# Antibody Fv design against an Rrf2 family transcriptional regulator

Target, a bacterial Rrf2 family transcriptional regulator: MKISRASDYAIRGLVYMAKKPAGSICFVKDIAKNTDSPASFMSKIFQSLAKSGLVHSFIGTKGGFTFNIPPENITIKMIVEIIDGPVVLNRCVVNKSSCRNVGNCDVHFMWADIQKMLTKALSSYSIADFASNTHKNKLSEYDLNFS

Starting Fv, numbered sequentially along each chain: VH: DVQLQESGPSLVKPSQTLSLTCSVTGDSITSGIWSWIRKFPGNRLEYMGYVILFGTTYYNPSLKSRISITRDTSKNQYYLDLNSVTTEDTATYYCANYPFDYWGQGTLVTVSA VL: DIVLTQSPATLSVTPGNSVSLSCRASQSVSMQLHWYQQKSHESPRLLIKYASELESGIPSRFSGSGSGTDFTLSINSVETEDFGMYFCQQTFSANSTFGGGTKLEIK

Predicted structure:
């Protein structure tokens, strides 16, 4: 499984929007600037998010994007799946009958467990969680230990 | 040109599972957000939940222990299962896209012994 | 949950007159407030989205205004086909909610 650059920027862009006053309309240029992303790349990402229904695109004098789904309801799993497709570690996890190799059958239970843990973890975080100071305080302590 | 149609039983006994189907034509359910809403006697509307890409769901917290929304993309259908129903679950059930453009005709489901 | 209070509960009007329907939210929902009409034996029909955006195919005699907590649906020169129930819905919070409705009836 690989989380793309597009998913990473989508998450950053939505977190930027969630930090604005609730109901704010945000322009792609501002989102791209504040997330160190190329504007054309961010525009393509937000077109996908709008097609999926996560954001609403205003046209005319109110141009820009706002949340269509409240940020509390937008999980990291949703974003990754919209951008990168289903979160799957390998084929044995999704189809037990494809584990015909004796070695693969022997470890299938382990991969199913890891897949379950990964899915639960990605579903446990919402965009709103990253707009709050609670997570920012914890991350600040962690970042200091890395430097 | 998008059309939604509810189908399923009109009568369900208490403690059973209420199961409904929404058939969608004119658009693919693999894009967008697809929801269930119900209207109780007395004109009160309640948003029940939705399903989005790859089967990710949101459920109204008041229902989350009893509700399941699933889909079959090969049939372009999505489903409502509501477990352990009581007479208080008697309502007209609607399928609709989220946030609002298209609604089904609605189906009255009565929960009665 | 965000409570939407619609008033009046019933509004009697003579066709040709104009009316305003109120929806008040218990806390700010910004512009994420939508209006529906439901006639007898029909499904709800979207009229106004995002407080003031008229839905395609809806007559221009319908308009919406407001933001935050106070919203108004206006119908200029009410026609006989406009009688029925009107509901507001907020999609601002995680748990979307509807108002209790206003019945528009002939005087």
């Amino acid at each position: 499984m690989k989380i793309s650059r597009a998913s990473d920027y989508a998450i950053r862009g939505l977190v930027y929007m969630a930090k604005k006053p609730a109901g704010s309309i945000c322009f792609v240029k501002d989102i791209a600037k504040n997330t160190d992303s190329p504007a054309s790349f961010m525009s393509k990402i937000f077109q996908s998010l709008a097609k999926s229904g996560l954001v609403h695109s205003f046209i005319g004098t109110k141009g820009g994007f706002t949340f269509n789904i409240p940020p509390e309801n937008i999980t990291i799993k949703m974003i990754v799946e919209i951008i990168d497709g289903p979160v799957v570690l390998n084929r044995c996890v999704v189809n037990k009958s494809s584990c015909r190799n004796v070695g693969n059958c022997d470890v299938h239970f382990m991969w199913a467990d890891i897949q379950k843990m990964l899915t639960k973890a990605l579903s446990s975080y919402s965009i709103a969680d990253f707009a709050s100071n609670t997570h920012k305080n914890k991350l600040s302590e962690y970042d200091l230990n890395f430097s | 040109d998008v059309q939604l149609q509810e189908s399923g039983p009109s009568l369900v006994k208490p403690s059973q599972t209420l199961s409904l189907t929404c058939s969608v034509t004119g658009d693919s359910i693999t894009s967008g957000i697809w929801s269930w809403i119900r209207k109780f006697p007395g004109n009160r509307l309640e948003y029940m939940g939705y399903v989005i890409l790859f089967g990710t769901t949101y459920y109204n917290p008041s229902l989350k222990s009893r509700i399941s929304i699933t889909r079959d993309t090969s049939k372009n259908q999505y489903y409502l299962d509501l477990n352990s129903v009581t007479t208080e679950d008697t309502a007209t059930y609607y399928c609709a896209n989220y946030p609002f453009d298209y609604w089904g005709q609605g189906t009255l489901v009565t929960v009665s012994a | 949950d965000i409570v939407l209070t619609q008033s009046p509960a019933t509004l009697s009007v003579t066709p040709g007159n104009s009316v305003s329907l109120s929806c008040r939210a218990s806390q700010s929902v910004s512009m994420q407030l939508h209006w529906y009409q439901q006639k007898s034996h029909e499904s709800p029909r979207l009229l106004i989205k995002y407080a003031s955006e008229l839905e395609s195919g809806i007559p221009s005699r319908f308009s919406g205004s407001g933001s935050g907590t106070d919203f108004t649906l206006s119908i200029n020169s009410v026609e006989t086909e406009d009688f029925g129930m009107y509901f507001c819905q907020q999609t601002f919070s995680a748990n979307s909610t509807f108002g209790g409705g206003t019945k528009l009836e002939i005087k």

All structures and binding effects described here were predicted by a model, not measured in a laboratory.

## Step 1: light Y50F

Light Y50F, in CDR-L2, was predicted to bind better than the start and became the reference. Tyrosine had rested against target H56 and F58 and hydrogen-bonded to N68. Phenylalanine gave up that bond, kept the packing and added target T66, suggesting that a nonpolar ring suited this patch better.

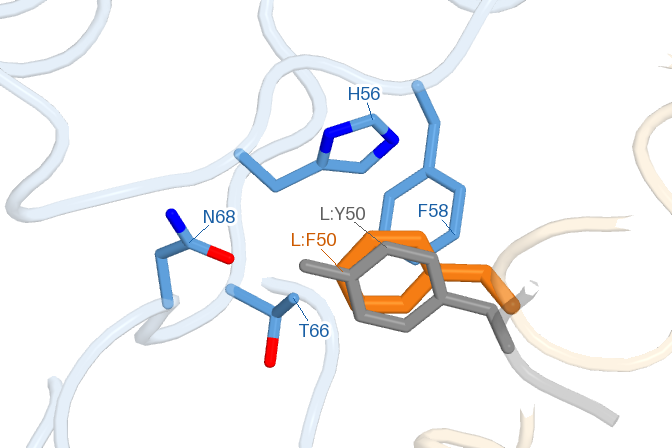
Light Y50F beside target H56, F58, T66 and N68, with the old side chain gray, the new one orange and the target's residues blue. Each close-up shows one of several predicted models, with close polar atoms joined by dashes; the text follows the consensus of the predictions, so the two can differ.

## Step 2: light S30N

Light S30N, in CDR-L1, brought a large predicted loss and was dropped. Serine had only grazed the target loop at A22 and G23. The model could not place the variant reliably, and such light contact did not explain the size of the loss.

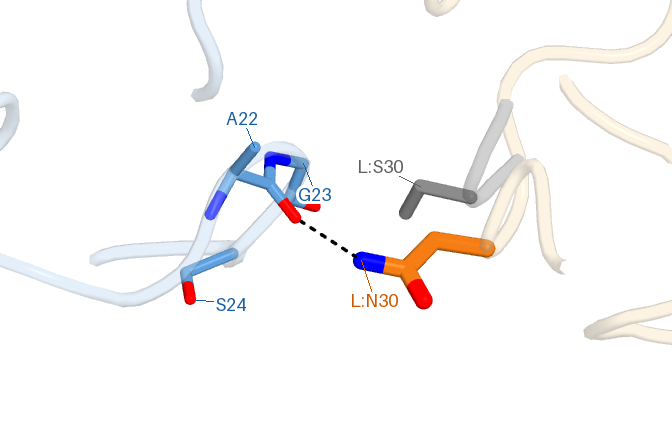
Light S30N near target A22, G23 and S24.

## Step 3: heavy Y98L + light S30D

With heavy Y98L + light S30D, predicted binding was far weaker, so the reference stayed. Heavy Y98, in CDR-H3, had lain against target N68 and hydrogen-bonded to its backbone, a bond leucine's side chain could not make. Aspartate added charge at light 30. No dependable complex emerged, and either swap could have been responsible.

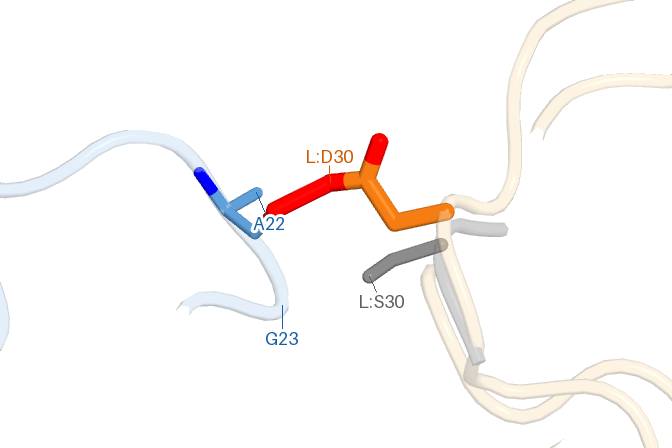
Light S30D near target A22 and G23.

## Step 4: heavy L53I + heavy F54W

Heavy L53I + heavy F54W, both in CDR-H2, left predicted binding about the same and were not kept. Isoleucine lost leucine's contact with target I82. Tryptophan still covered target E81 and P86 but no longer G85, so the larger ring found no additional partner.

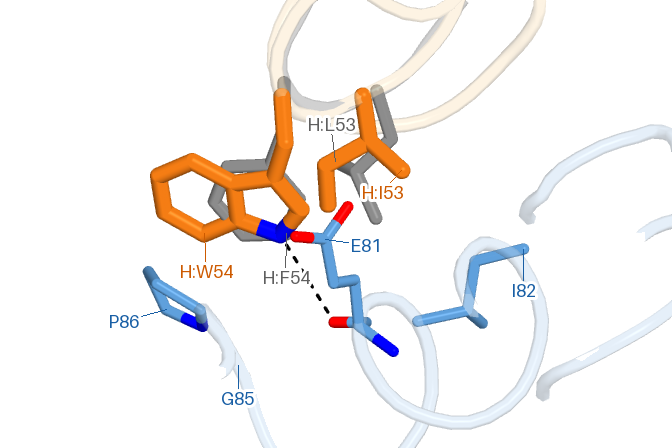
Heavy F54W and L53I beside target E81, I82, G85 and P86.

## Step 5: heavy G32N + heavy F54L

Heavy G32N + heavy F54L made the design less likely to bind, by the model, and were discarded. Heavy G32, in CDR-H1, had skimmed target K51 and S52, while heavy F54 had covered target E81, G85 and P86. The variant's placement was uncertain. Crowding from the added side chain or loss of the flat ring could each have contributed.

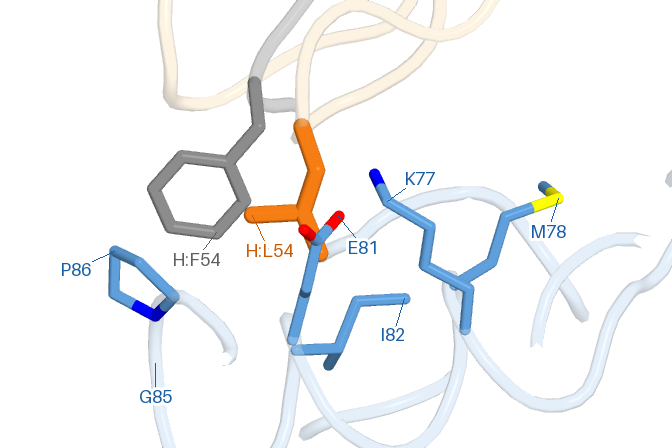
Heavy F54L, laid onto the earlier design's pose, with target K77, M78, E81, I82, G85 and P86.

## Step 6: light F50K

Light F50K was predicted to be very harmful and was rejected. Phenylalanine had sat against target H56, F58 and T66, whereas lysine yielded no trustworthy binding mode. A flexible, charged chain was probably a poor substitute for a ring on this partly aromatic surface.

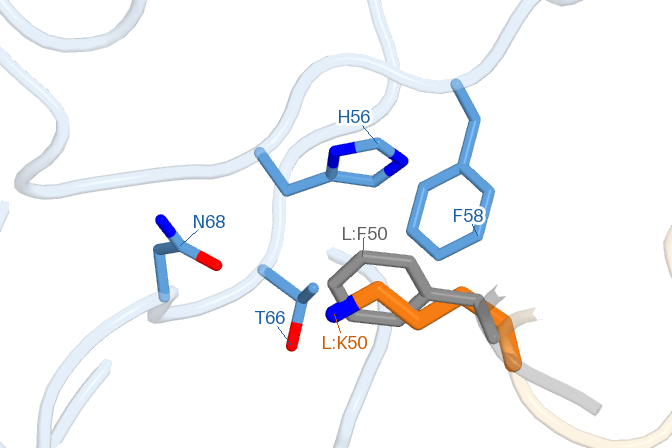
Light F50K with target H56, F58, T66 and N68.

## Step 7: heavy I33A + light Q32R

The model rated heavy I33A + light Q32R much less likely to bind, and neither was retained. Heavy I33 (CDR-H1) had pressed against target G53 and I69, and light Q32 (CDR-L1) had hydrogen-bonded to the backbone of target F67. Alanine removed hydrophobic bulk, while arginine added length and charge. No reliable complex formed, and the two effects could not be separated.

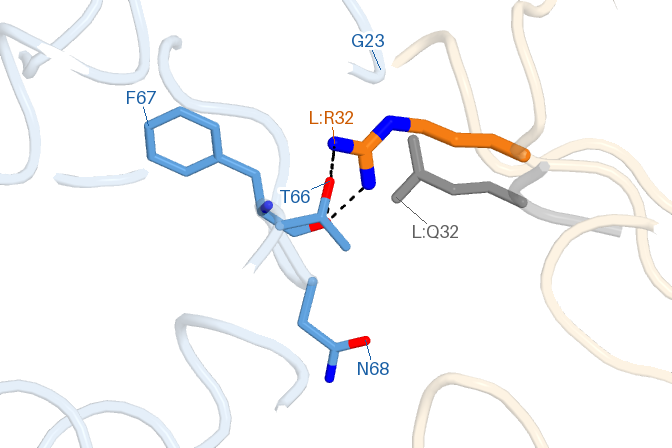
Light Q32R with target G23, T66, F67 and N68.

## Step 8: heavy T56D + light M31I

Heavy T56D + light M31I gave a predicted gain and became the reference. In CDR-H2, aspartate kept threonine's contact with target M78 and formed a salt bridge with K77 on the same helix, despite lying near the like-charged E81. In CDR-L1, methionine had only brushed target I25, whereas branched isoleucine nestled against I25 and F58.

Nearby, heavy L53 took over from heavy I52 against target M78, and heavy F54 lost target G85. Charge pairing and closer hydrophobic packing were both plausible causes of the gain, but neither swap was tried alone.

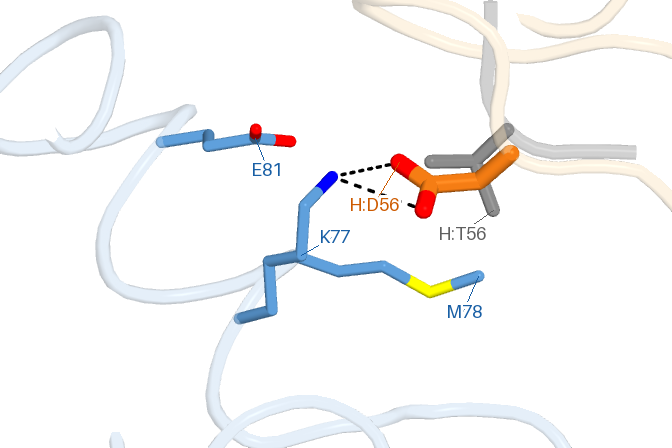
Heavy T56D beside target K77, M78 and E81.

## Step 9: light A94S

Light A94S, in CDR-L3, was predicted to be harmless but no real help, so the reference stood. Alanine had made marginal contact with target P70 and N73. Serine hydrogen-bonded to target E72 and N73, perhaps merely replacing bonds those polar residues could make with water.

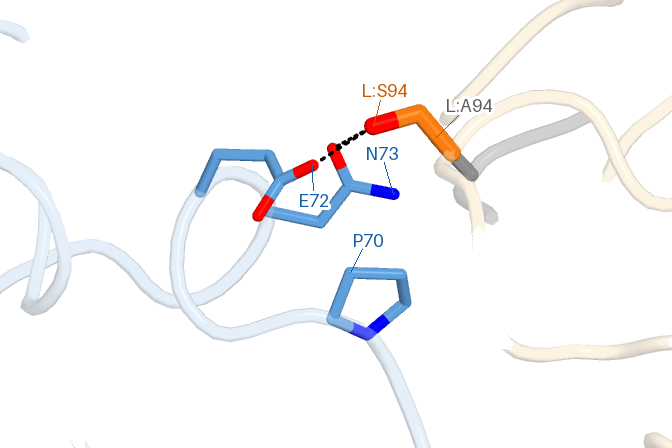
Light A94S with target P70, E72 and N73.

## Step 10: heavy F54Y + light A94S

Predicted binding was stronger with heavy F54Y + light A94S, and both entered the reference. Tyrosine lay on target E81 and P86 as phenylalanine had, serine again bonded to target E72 and N73, and heavy L53 shifted from target M78 to E81. Since light A94S alone had changed little, the tyrosine probably mattered, by itself or with the serine. Its contacts did not reveal why.

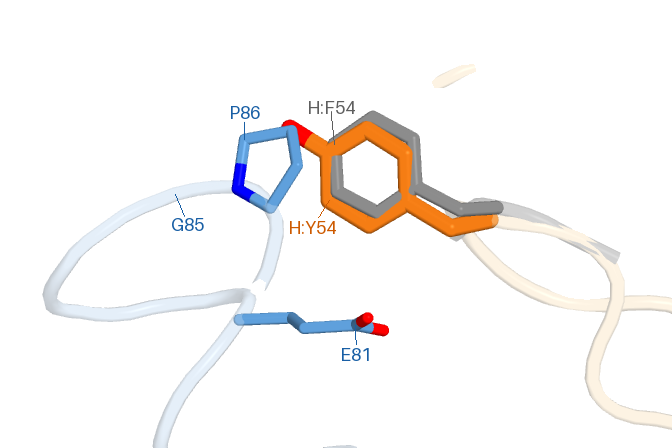
Heavy F54Y beside target E81, G85 and P86.

## Step 11: heavy Y98S

Heavy Y98S made no clear difference to predicted binding and was not adopted. Tyrosine had leaned on target N68 and I69, while serine scarcely reached N68. Heavy L53 moved back from target E81 to M78. The ring at heavy 98 thus appeared dispensable in this reference, despite its contacts.

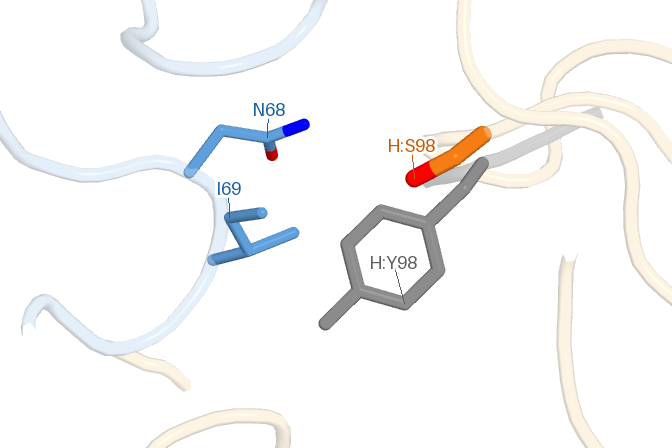
Heavy Y98S with target N68 and I69.

## Step 12: heavy Y54F + light S30N

The design carrying heavy Y54F + light S30N was predicted to bind worse and was set aside. Phenylalanine kept target E81 and P86 and added G85. Asparagine preserved serine's hydrogen bond to the backbone of target A22 and also pressed on A22 and G23. The extra contact did not account for the loss. The result agreed with steps 2 and 10, but could not be assigned to either swap.

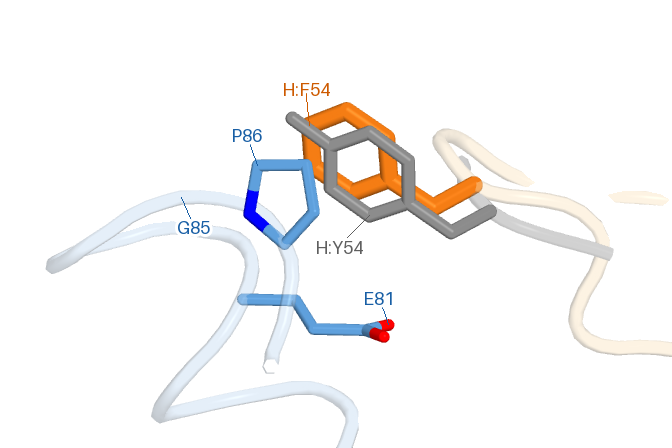
Heavy Y54F beside target E81, G85 and P86.

## Step 13: light F50Y

Light F50Y, the reversal of step 1, was predicted to be harmful, so phenylalanine stayed. Tyrosine regained the hydrogen bond to target N68 but lost T66, and light framework residue K49 came away from target H56. In both backgrounds, packing appeared to be worth more here than the hydroxyl's bond.

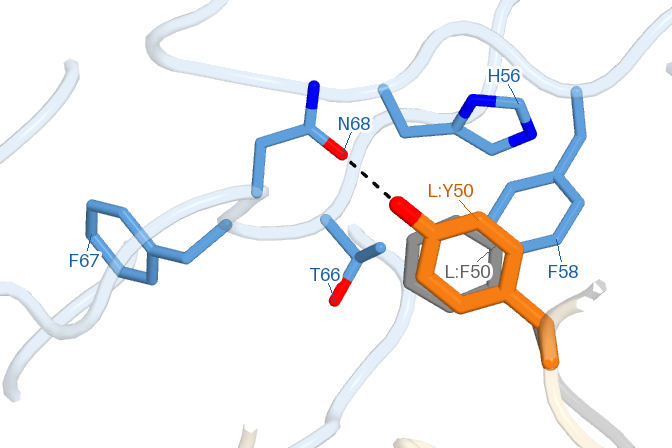
Light F50Y with target H56, F58, T66, F67 and N68.

## Step 14: heavy L53G + heavy D101E

Heavy L53G + heavy D101E were predicted to be helpful and became the reference. Glycine gave up leucine's contacts with target E81 and I82, and heavy 101, in CDR-H3, had no lasting target contact as either acid. Light S94 also lost its bond to target E72. These changes did not explain the gain. Glycine might have eased the CDR-H2 turn, but it was never tested alone.

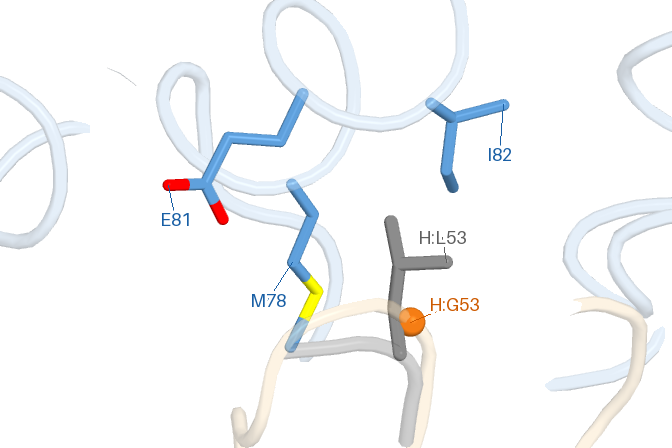
Heavy L53G near target M78, E81 and I82.

## The final design

The reference from step 14 was the best overall, with a confidently modelled interface and far stronger predicted binding than the start. It carried heavy L53G + F54Y + T56D + D101E and light M31I + Y50F + A94S.

Final Fv: VH: DVQLQESGPSLVKPSQTLSLTCSVTGDSITSGIWSWIRKFPGNRLEYMGYVIGYGDTYYNPSLKSRISITRDTSKNQYYLDLNSVTTEDTATYYCANYPFEYWGQGTLVTVSA VL: DIVLTQSPATLSVTPGNSVSLSCRASQSVSIQLHWYQQKSHESPRLLIKFASELESGIPSRFSGSGSGTDFTLSINSVETEDFGMYFCQQTFSSNSTFGGGTKLEIK

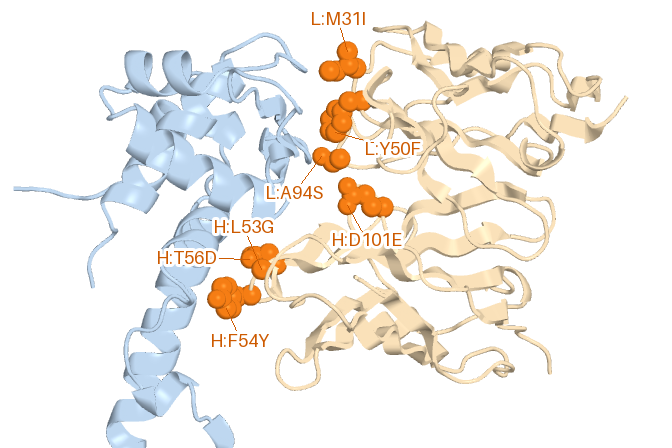
The whole final complex, with the target pale blue, the binder pale orange and side chains that differ from the start as orange spheres.

## What the target wanted from a binder

The predictions most clearly favored a nonpolar aromatic ring at light 50, against target H56, F58 and T66. Beside it, the best design placed a branched hydrophobe at light 31, on target I25 and F58. Along the target helix and the following loop, the model favored tyrosine at heavy 54, over E81, G85 and P86, and aspartate at heavy 56, facing K77. Glycine at heavy 53 accompanied them. Apart from light 50, these choices were supported only by paired swaps.

The rest of the modelled interface relied on hydrophobic packing: heavy I33 and Y50 on target I69, heavy I52 on target L54 and M78, and light F92 on target A22. Hydrogen bonds to the target backbone came from light S30 (to A22), light Q32 (to F67), and heavy S31 and G32 (to K51 and S52). Heavy 98 and light 94 each tolerated serine with little predicted effect.

The predictions argued against lysine or tyrosine at light 50 and against enlarging the serine at light 30. They also disfavored heavy G32N + heavy F54L and heavy I33A + light Q32R, at least as pairs. An added hydrogen bond or a larger side chain was not in itself enough for a predicted gain.